Researcher: The target is a DNA-binding protein with this sequence: MKGIRVNKAQLIEAVAPRTGGKRQAKAAVEAVLDAMVRAVVAGDAVSITGFGTLVPQARPARVGRNPQTGCEVKVAATRIVKFRPGTRFQDLVARRTPLPPSGNSIQKAPKTPRP

The starting minibinder is: SNTIELTAEDIEKLIRLGARAFSIAETGTKEELEEIIKEIEEAVEGNPFLQQVAKVYVEMAKEIFEARNS

Predicted starting complex, target first:
Amino acid sequence: MKGIRVNKAQLIEAVAPRTGGKRQAKAAVEAVLDAMVRAVVAGDAVSITGFGTLVPQARPARVGRNPQTGCEVKVAATRIVKFRPGTRFQDLVARRTPLPPSGNSIQKAPKTPRP
Amino acid sequence: SNTIELTAEDIEKLIRLGARAFSIAETGTKEELEEIIKEIEEAVEGNPFLQQVAKVYVEMAKEIFEARNS
């Protein structure tokens, strides 16, 4: 099986039939990505049920050693973002749960099978 | 430091409302446009993430309508 890399343009094309067209899909996709960036920069987590969570994480400044010289080095404080995949996403990837042939893959699993 | 909670249903509803807003912007009345915009704004109430996305839909719908009726 050969995987492909899906870029932003391909994502926009996939969304376009569900909106008013490609221009509206581009605007929506970019607004969603920008909103995620802004929320995480502000220190908020963004949790999407069935998909996962973007989590900001602070890394405080510390003092370490250069392992080649033994000299003390300062490591500046920083912040990173982590993605924690949700259980449904992981189950789908692992094939523990079948991918629906159409529709919304990240929707919560029903408590009973759908008729 | 909050967690913005989203579901697939929230996103799907907003996409559906946005598509309806564009259709109304192209062929509907100003009153119909105002009604769908209010419905969109109510659907994203309390969710800053969805509010940002909804703003894009609302602005585009208004632009379509204004271009039609300028």
């Amino acid at each position: 099986m050969k995987g492909i890399r899906v870029n932003k343009a391909q994502l926009i094309e996939a969304v376009a039939p569900r909106t008013g067209g490609k221009r509206q899909a581009k605007a929506a996709v970019e607004a969603v990505l920008d909103a995620m960036v802004r929320a995480v920069v502000a220190g908020d987590a963004v949790s999407i049920t069935g998909f996962g969570t973007l989590v900001p994480q602070a890394r405080p400044a510390r003092v370490g050693r250069n392992p080649q010289t033994g000299c003390e080095v300062k490591v500046a404080a920083t912040r990173i973002v982590k993605f924690r995949p949700g259980t449904r996403f992981q189950d789908l990837v692992a094939r523990r749960t079948p991918l629906p042939p159409s529709g919304n893959s990240i929707q919560k699993a029903p408590k009973t099978p759908r008729p | 430091s909050n967690t913005i909670e989203l579901t697939a249903e929230d996103i799907e509803k907003l996409i559906r409302l946005g598509a309806r807003a564009f259709s109304i912007a192209e062929t509907g009345t100003k009153e119909e446009l105002e009604e769908i915009i209010k419905e969109i704004e109510e659907a994203v109430e309390g969710n800053p993430f969805l509010q940002q996305v909804a703003k894009v839909y609302v602005e585009m719908a208004k632009e379509i309508f204004e271009a039609r009726n300028s």

Modeller: All the structures and outcomes here are predicted by computation, not measured in experiments.

Researcher: The first round changes the binder's Tyr57 to Leu. This third-helix tyrosine only grazes the target's Ala28. What happens?

Modeller: The design is predicted to bind far better and becomes the baseline. Leu57 settles against Ala28, and the binder's Ala19 gains contact with the target's Thr19. A smaller, nonpolar side chain probably lets the helices fit together more closely.

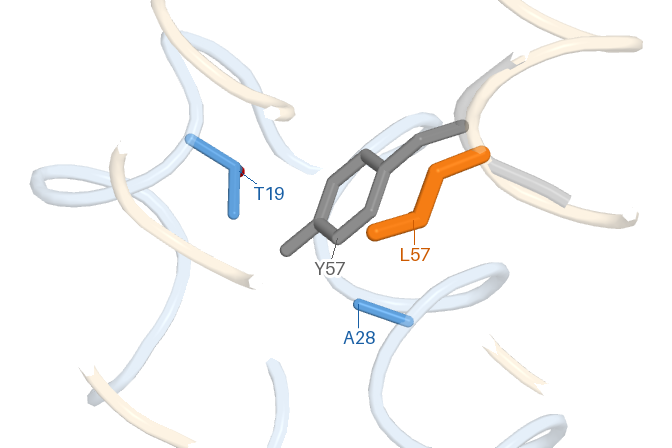
Tyr57 to Leu near target Thr19 and Ala28, with the old side chain gray, the new one orange and the target's residues blue. These views use one predicted model apiece and draw its polar contacts as dashes; a bond that most other predictions lack is treated as absent in the text.

Researcher: And Leu57 to Arg, replacing the leucine that rests on the target's Ala28?

Modeller: That is expected to be a far weaker binder, so leucine stays. No reliable bound arrangement emerges. A long, charged side chain likely suits this small nonpolar patch poorly.

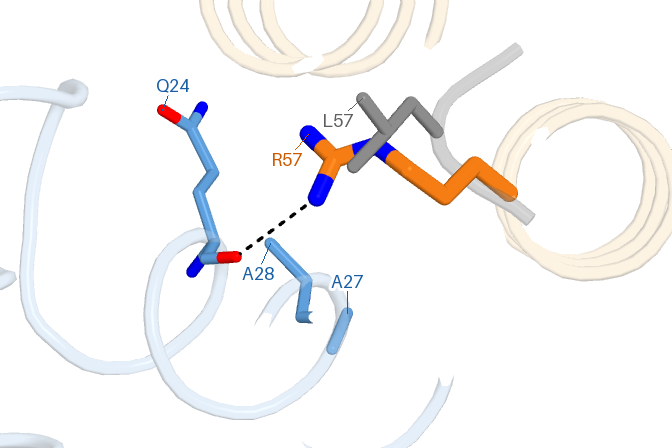
Leu57 to Arg, with target Gln24, Ala27 and Ala28.

Researcher: Next come Leu6 to Val, Glu26 to Asp and Glu66 to Lys. The binder's strand residue Leu6 touches target Ile48 and makes backbone hydrogen bonds with Ser47 and Thr49. Glu26 brushes target Gln24, and Glu66 has no lasting contact.

Modeller: Predicted binding is about the same, and none is kept. Val6 preserves the strand pairing but loses Ile48 and a further backbone bond to Thr49. Asp26 and Lys66 make no stable contact, while the binder's Ile4 and Phe49 gain target Asp44 and Val46, respectively. Losses and gains may cancel.

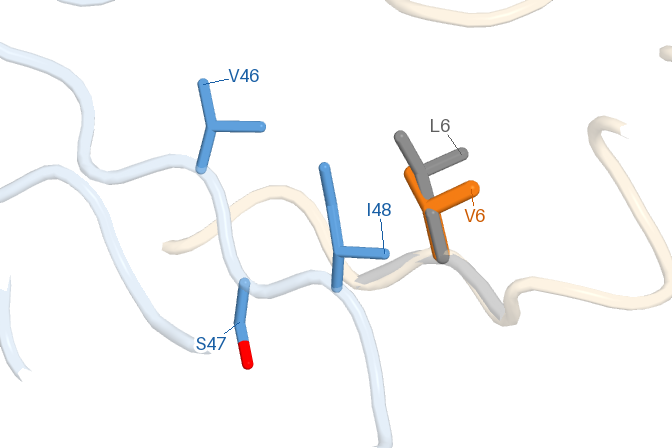
Leu6 to Val, with target Val46, Ser47 and Ile48.

Researcher: What about Ile15 to Tyr? This first-helix residue lightly touches the target's Thr19 and Ala28.

Modeller: The predicted effect is strongly negative, with no dependable placement on the target. The ring may be too bulky for the space between the helices.

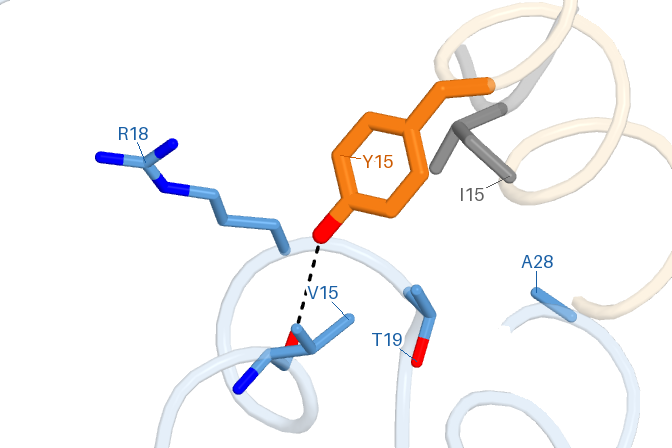
Ile15 to Tyr, with target Val15, Arg18, Thr19 and Ala28.

Researcher: How does Glu26 to Asp fare alone, given the glutamate's faint contact with target Gln24?

Modeller: Predicted binding hardly changes, so the baseline stands. Asp26 loses that contact, and the binder's Glu9 gains a hydrogen bond to target Gln107. The original contact probably contributes little.

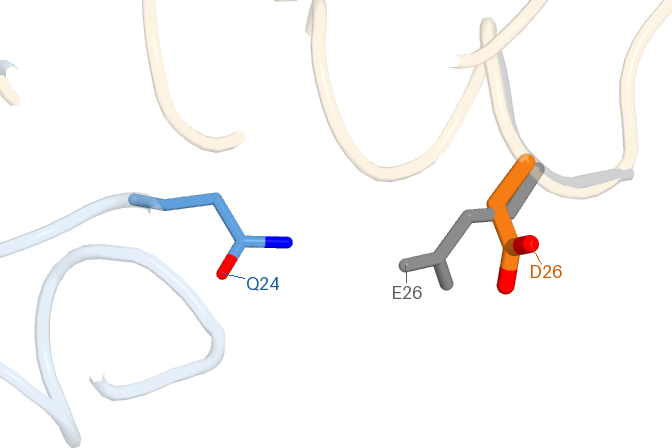
Glu26 to Asp, with target Gln24.

Researcher: Now Ile15 to Thr, again at the position skimming the target's Thr19 and Ala28?

Modeller: This variant is predicted to bind far worse. Thr15 merely brushes target Arg18, although the binder's Ala8 gains target Gln107. With tyrosine also costly, the position seems to need a medium-sized nonpolar side chain, perhaps partly to support the binder's fold.

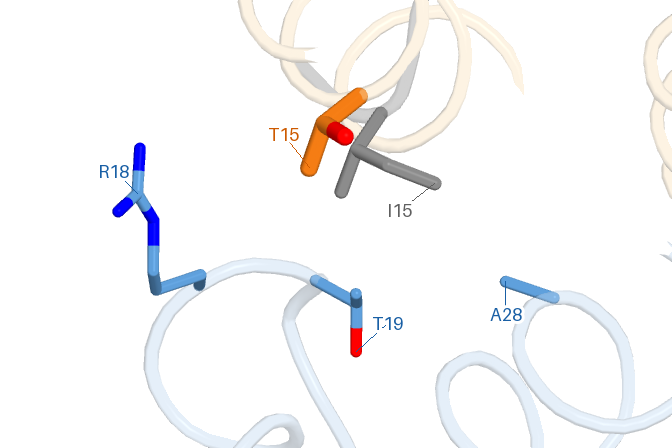
Ile15 to Thr, with target Arg18, Thr19 and Ala28.

Researcher: What does Ser70 to Gln do? The serine ends the binder and has no regular contact with the target.

Modeller: The predicted effect is neutral, and serine stays. Glutamine finds no partner either, presumably because this end lies away from the interface.

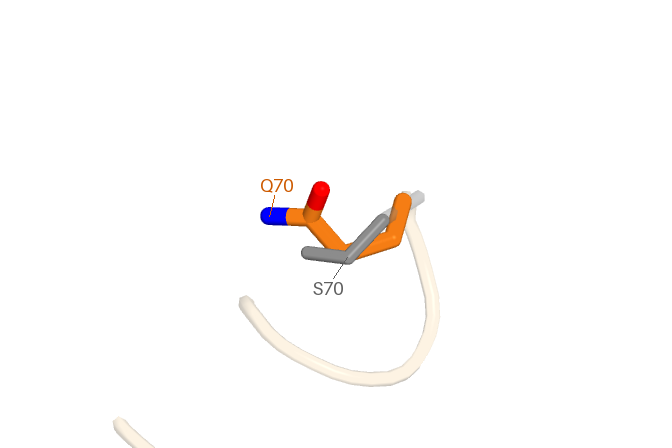
Ser70 to Gln, with no target residue close enough to be drawn.

Researcher: Then there is Phe49 to Leu, in the third helix, where the ring lies against the target's Ala35 and Met36.

Modeller: Expect a weaker binder, by the prediction. Leu49 touches both residues and target Val46 too, so the contacts alone don't explain it. The broad aromatic ring may fill this hydrophobic site more completely.

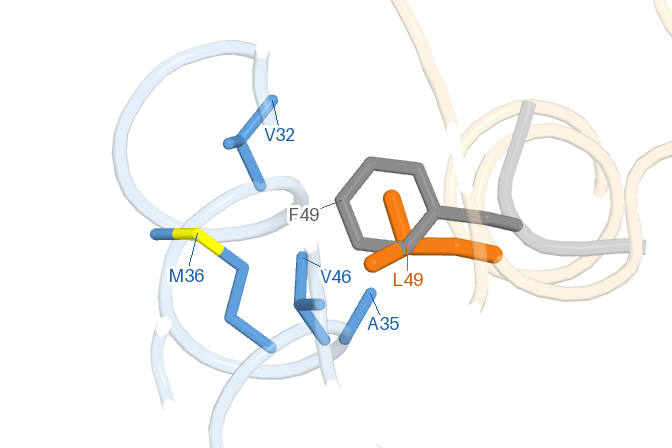
Phe49 to Leu, with target Val32, Ala35, Met36 and Val46.

Researcher: This round combines Thr3 to Gln, Ala19 to Ser and Phe49 to His. The old residues touch the target's Ala45, its Thr19, and its Ala35 and Met36, respectively.

Modeller: The predicted effect is sharply negative, and the complex has no trustworthy arrangement. Each mutation puts a more polar side chain at a packing contact, which may be the trouble, but none can be singled out.

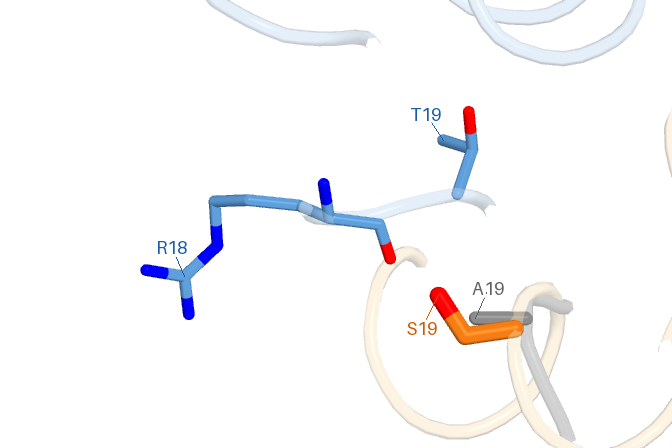
Ala19 to Ser, with the variant laid onto the earlier design's pose beside target Arg18 and Thr19.

Researcher: What of Leu14 to Val, Glu31 to Lys and Val56 to Ser? Only Val56, in the third helix, consistently touches the target, at Ala31.

Modeller: Together they are expected to make a stronger binder, and all three enter the baseline. Ser56 still meets Ala31, while Val14 and Lys31 stay off the target. The binder's Ile4, Ile15 and Phe22 gain target Asp44, Ala28 and Ala27, respectively, while its Leu57 leaves Ala28 and its Met60 leaves Gln24. The helices may be settling differently, though the credit can't be divided.

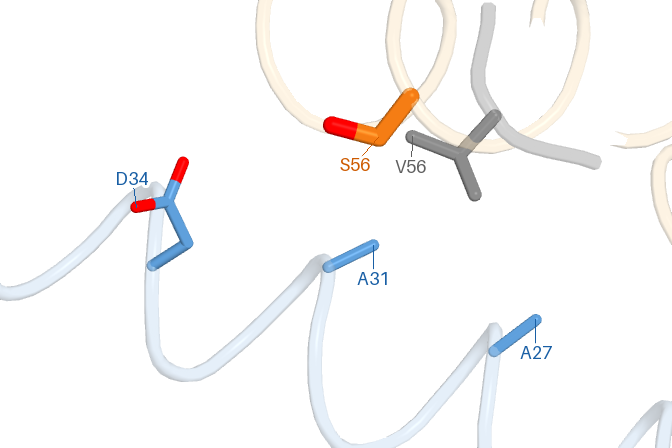
Val56 to Ser, with target Ala27, Ala31 and Asp34.

Researcher: Next are Ile15 to Met, Val53 to Glu and Ser56 to Lys. Ile15 sits against target Ala28, Val53 against Ala31 and Val32, and Ser56 against Ala31.

Modeller: That combination is predicted to bind much worse and yields no convincing complex. Long, charged side chains facing a nonpolar helix are a plausible cause, but the methionine could contribute too.

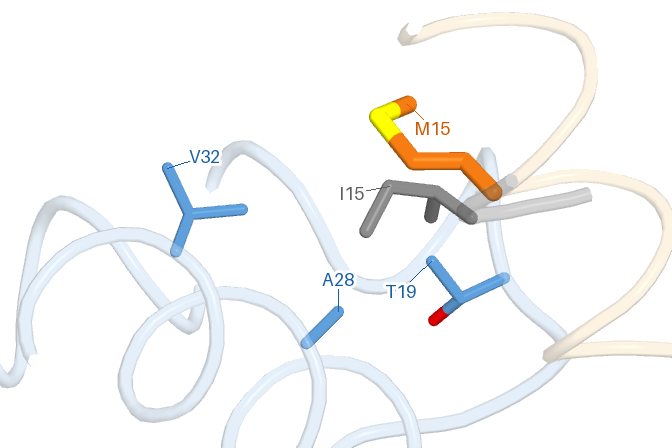
Ile15 to Met, with the variant laid onto the earlier design's pose beside target Thr19, Ala28 and Val32.

Researcher: What about Leu6 to Val by itself? The leucine still touches target Ile48, and its backbone bonds to Ser47 and Thr49.

Modeller: The predicted effect is positive, and Val6 joins the baseline. It keeps all those contacts, so they offer no explanation. Valine's branched shape favors strands and may steady the pairing. Its earlier, neutral showing involves other mutations and a different baseline, so context may matter.

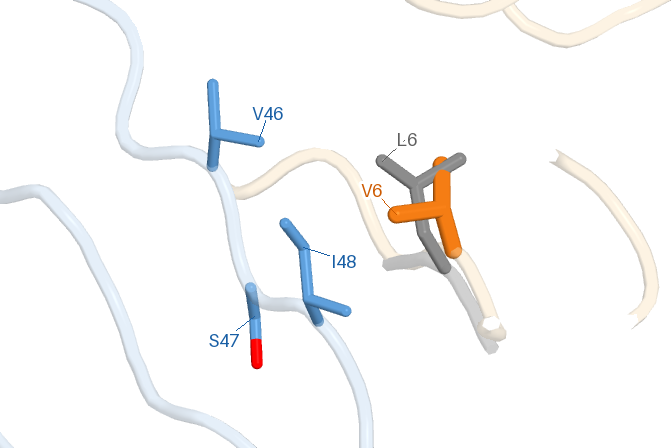
Leu6 to Val, with target Val46, Ser47 and Ile48.

Researcher: And Phe22 to Ile, in the first helix, where the ring covers the target's Gln24 and Ala27?

Modeller: Expected binding is much the same, and phenylalanine stays. Ile22 keeps only Gln24, but the binder's Ile11, Ile15 and Ala19 pick up target Ile48, Val32 and Thr19, respectively. That packing may compensate.

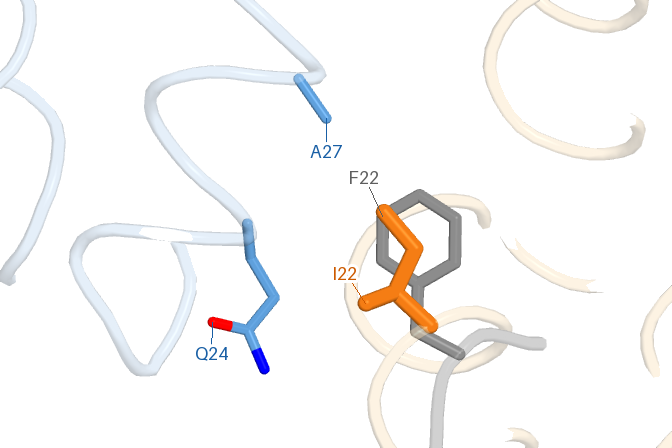
Phe22 to Ile, with target Gln24 and Ala27.

Researcher: Now Asn2 to Asp, Ala19 to Val and Leu57 to Pro. Asn2 makes backbone hydrogen bonds with target Asp44 and Ala45, Ala19 grazes target Gln24, and Leu57 now rests on target Ala27 and Ala31.

Modeller: The design is predicted to bind worse. Asp2 keeps the bonds and Val19 reaches target Thr19, but Pro57 loses hold of the target. The binder's Phe22 also loses Ala27, and its Val53 and Ser56 lose Ala31. Proline disrupts helices, making it a likely but unproven cause.

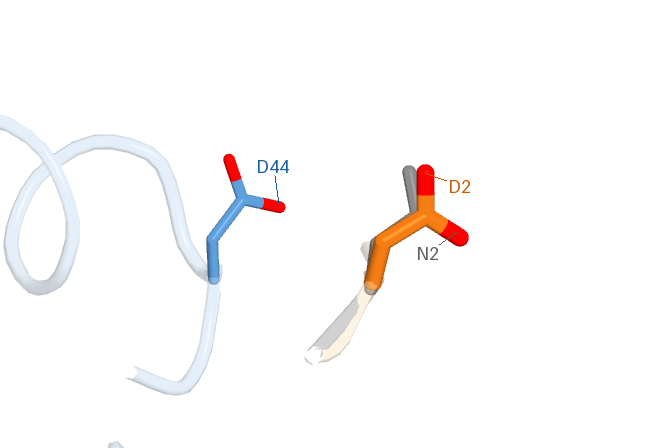
Asn2 to Asp, with target Asp44.

Researcher: How about Asn2 to Tyr, Ile15 to Leu and Ile64 to Glu? Asn2 has those same backbone bonds, Ile15 touches target Ala28, and the third helix's Ile64 leans on target Arg23.

Modeller: A weaker binder is expected. Tyr2 retains the bonds, Leu15 adds target Val32 to Ala28, and Glu64 forms a salt bridge with Arg23, while the binder's Val6 loses a backbone bond to target Thr49. The new contacts may not offset a disturbed fit, but no single mutation can be blamed.

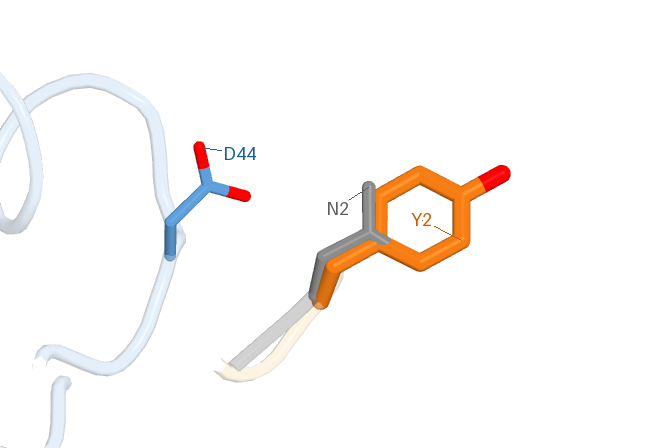
Asn2 to Tyr, with target Asp44.

Researcher: What happens with Glu5 to Arg? This strand glutamate hydrogen-bonds to the target's Ser47.

Modeller: Predicted binding is essentially unchanged, so the mutation isn't adopted. Arg5 only brushes Ser47, suggesting that the glutamate's bond is dispensable.

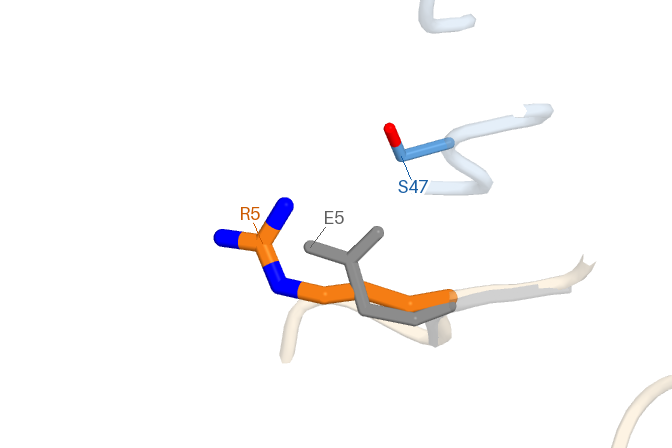
Glu5 to Arg, with target Ser47.

Researcher: And Pro48 to Lys, a third-helix position without persistent target contact?

Modeller: There is no clear predicted effect, and proline stays. Lys48 forms a salt bridge with target Asp44, but exposed charge pairs often add little because water competes for them.

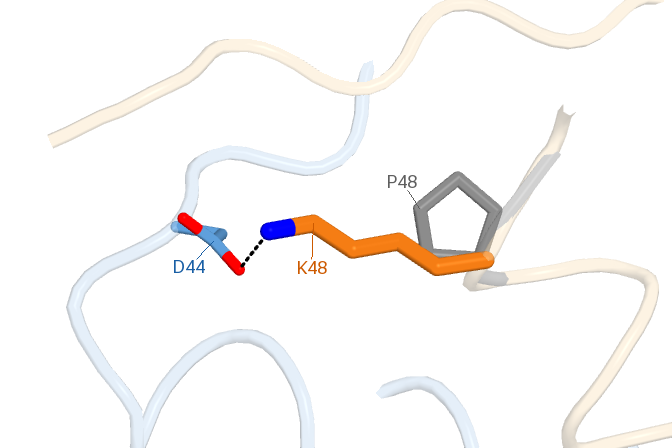
Pro48 to Lys, with target Asp44.

Researcher: Which design comes out best overall?

Modeller: The one carrying Leu6 to Val, Leu14 to Val, Glu31 to Lys, Val56 to Ser and Tyr57 to Leu. It is predicted to bind far better than the start, with a confidently modelled interface. Its sequence is: SNTIEVTAEDIEKVIRLGARAFSIAETGTKKELEEIIKEIEEAVEGNPFLQQVAKSLVEMAKEIFEARNS

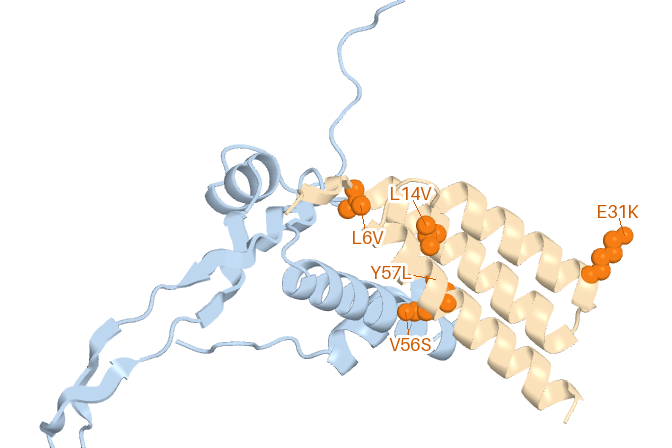
The whole final complex, with the target pale blue, the binder pale orange and side chains that differ from the start as orange spheres.

Researcher: So what does this target want from a binder?

Modeller: The predictions favor backbone pairing of binder residues 2 to 6 along the target's Ala45 to Thr49, with valine at position 6 against Ile48. Beside that, they favor close nonpolar packing against the target's alanine-rich helix. The binder's Phe49 covers Ala35, Met36 and Val46, its Val53 meets Ala31 and Val32, its Leu57 meets Ala27 and Ala31, and its Ile15 meets Ala28. A small serine fits at position 56, and either phenylalanine or isoleucine serves at 22.

They disfavor tyrosine or arginine at binder position 57, bulky or polar replacements at 15, and trading the ring at 49 for leucine. Combinations that put charge or proline into the third helix's contact face also fare poorly, and added salt bridges at the edge bring no evident predicted benefit.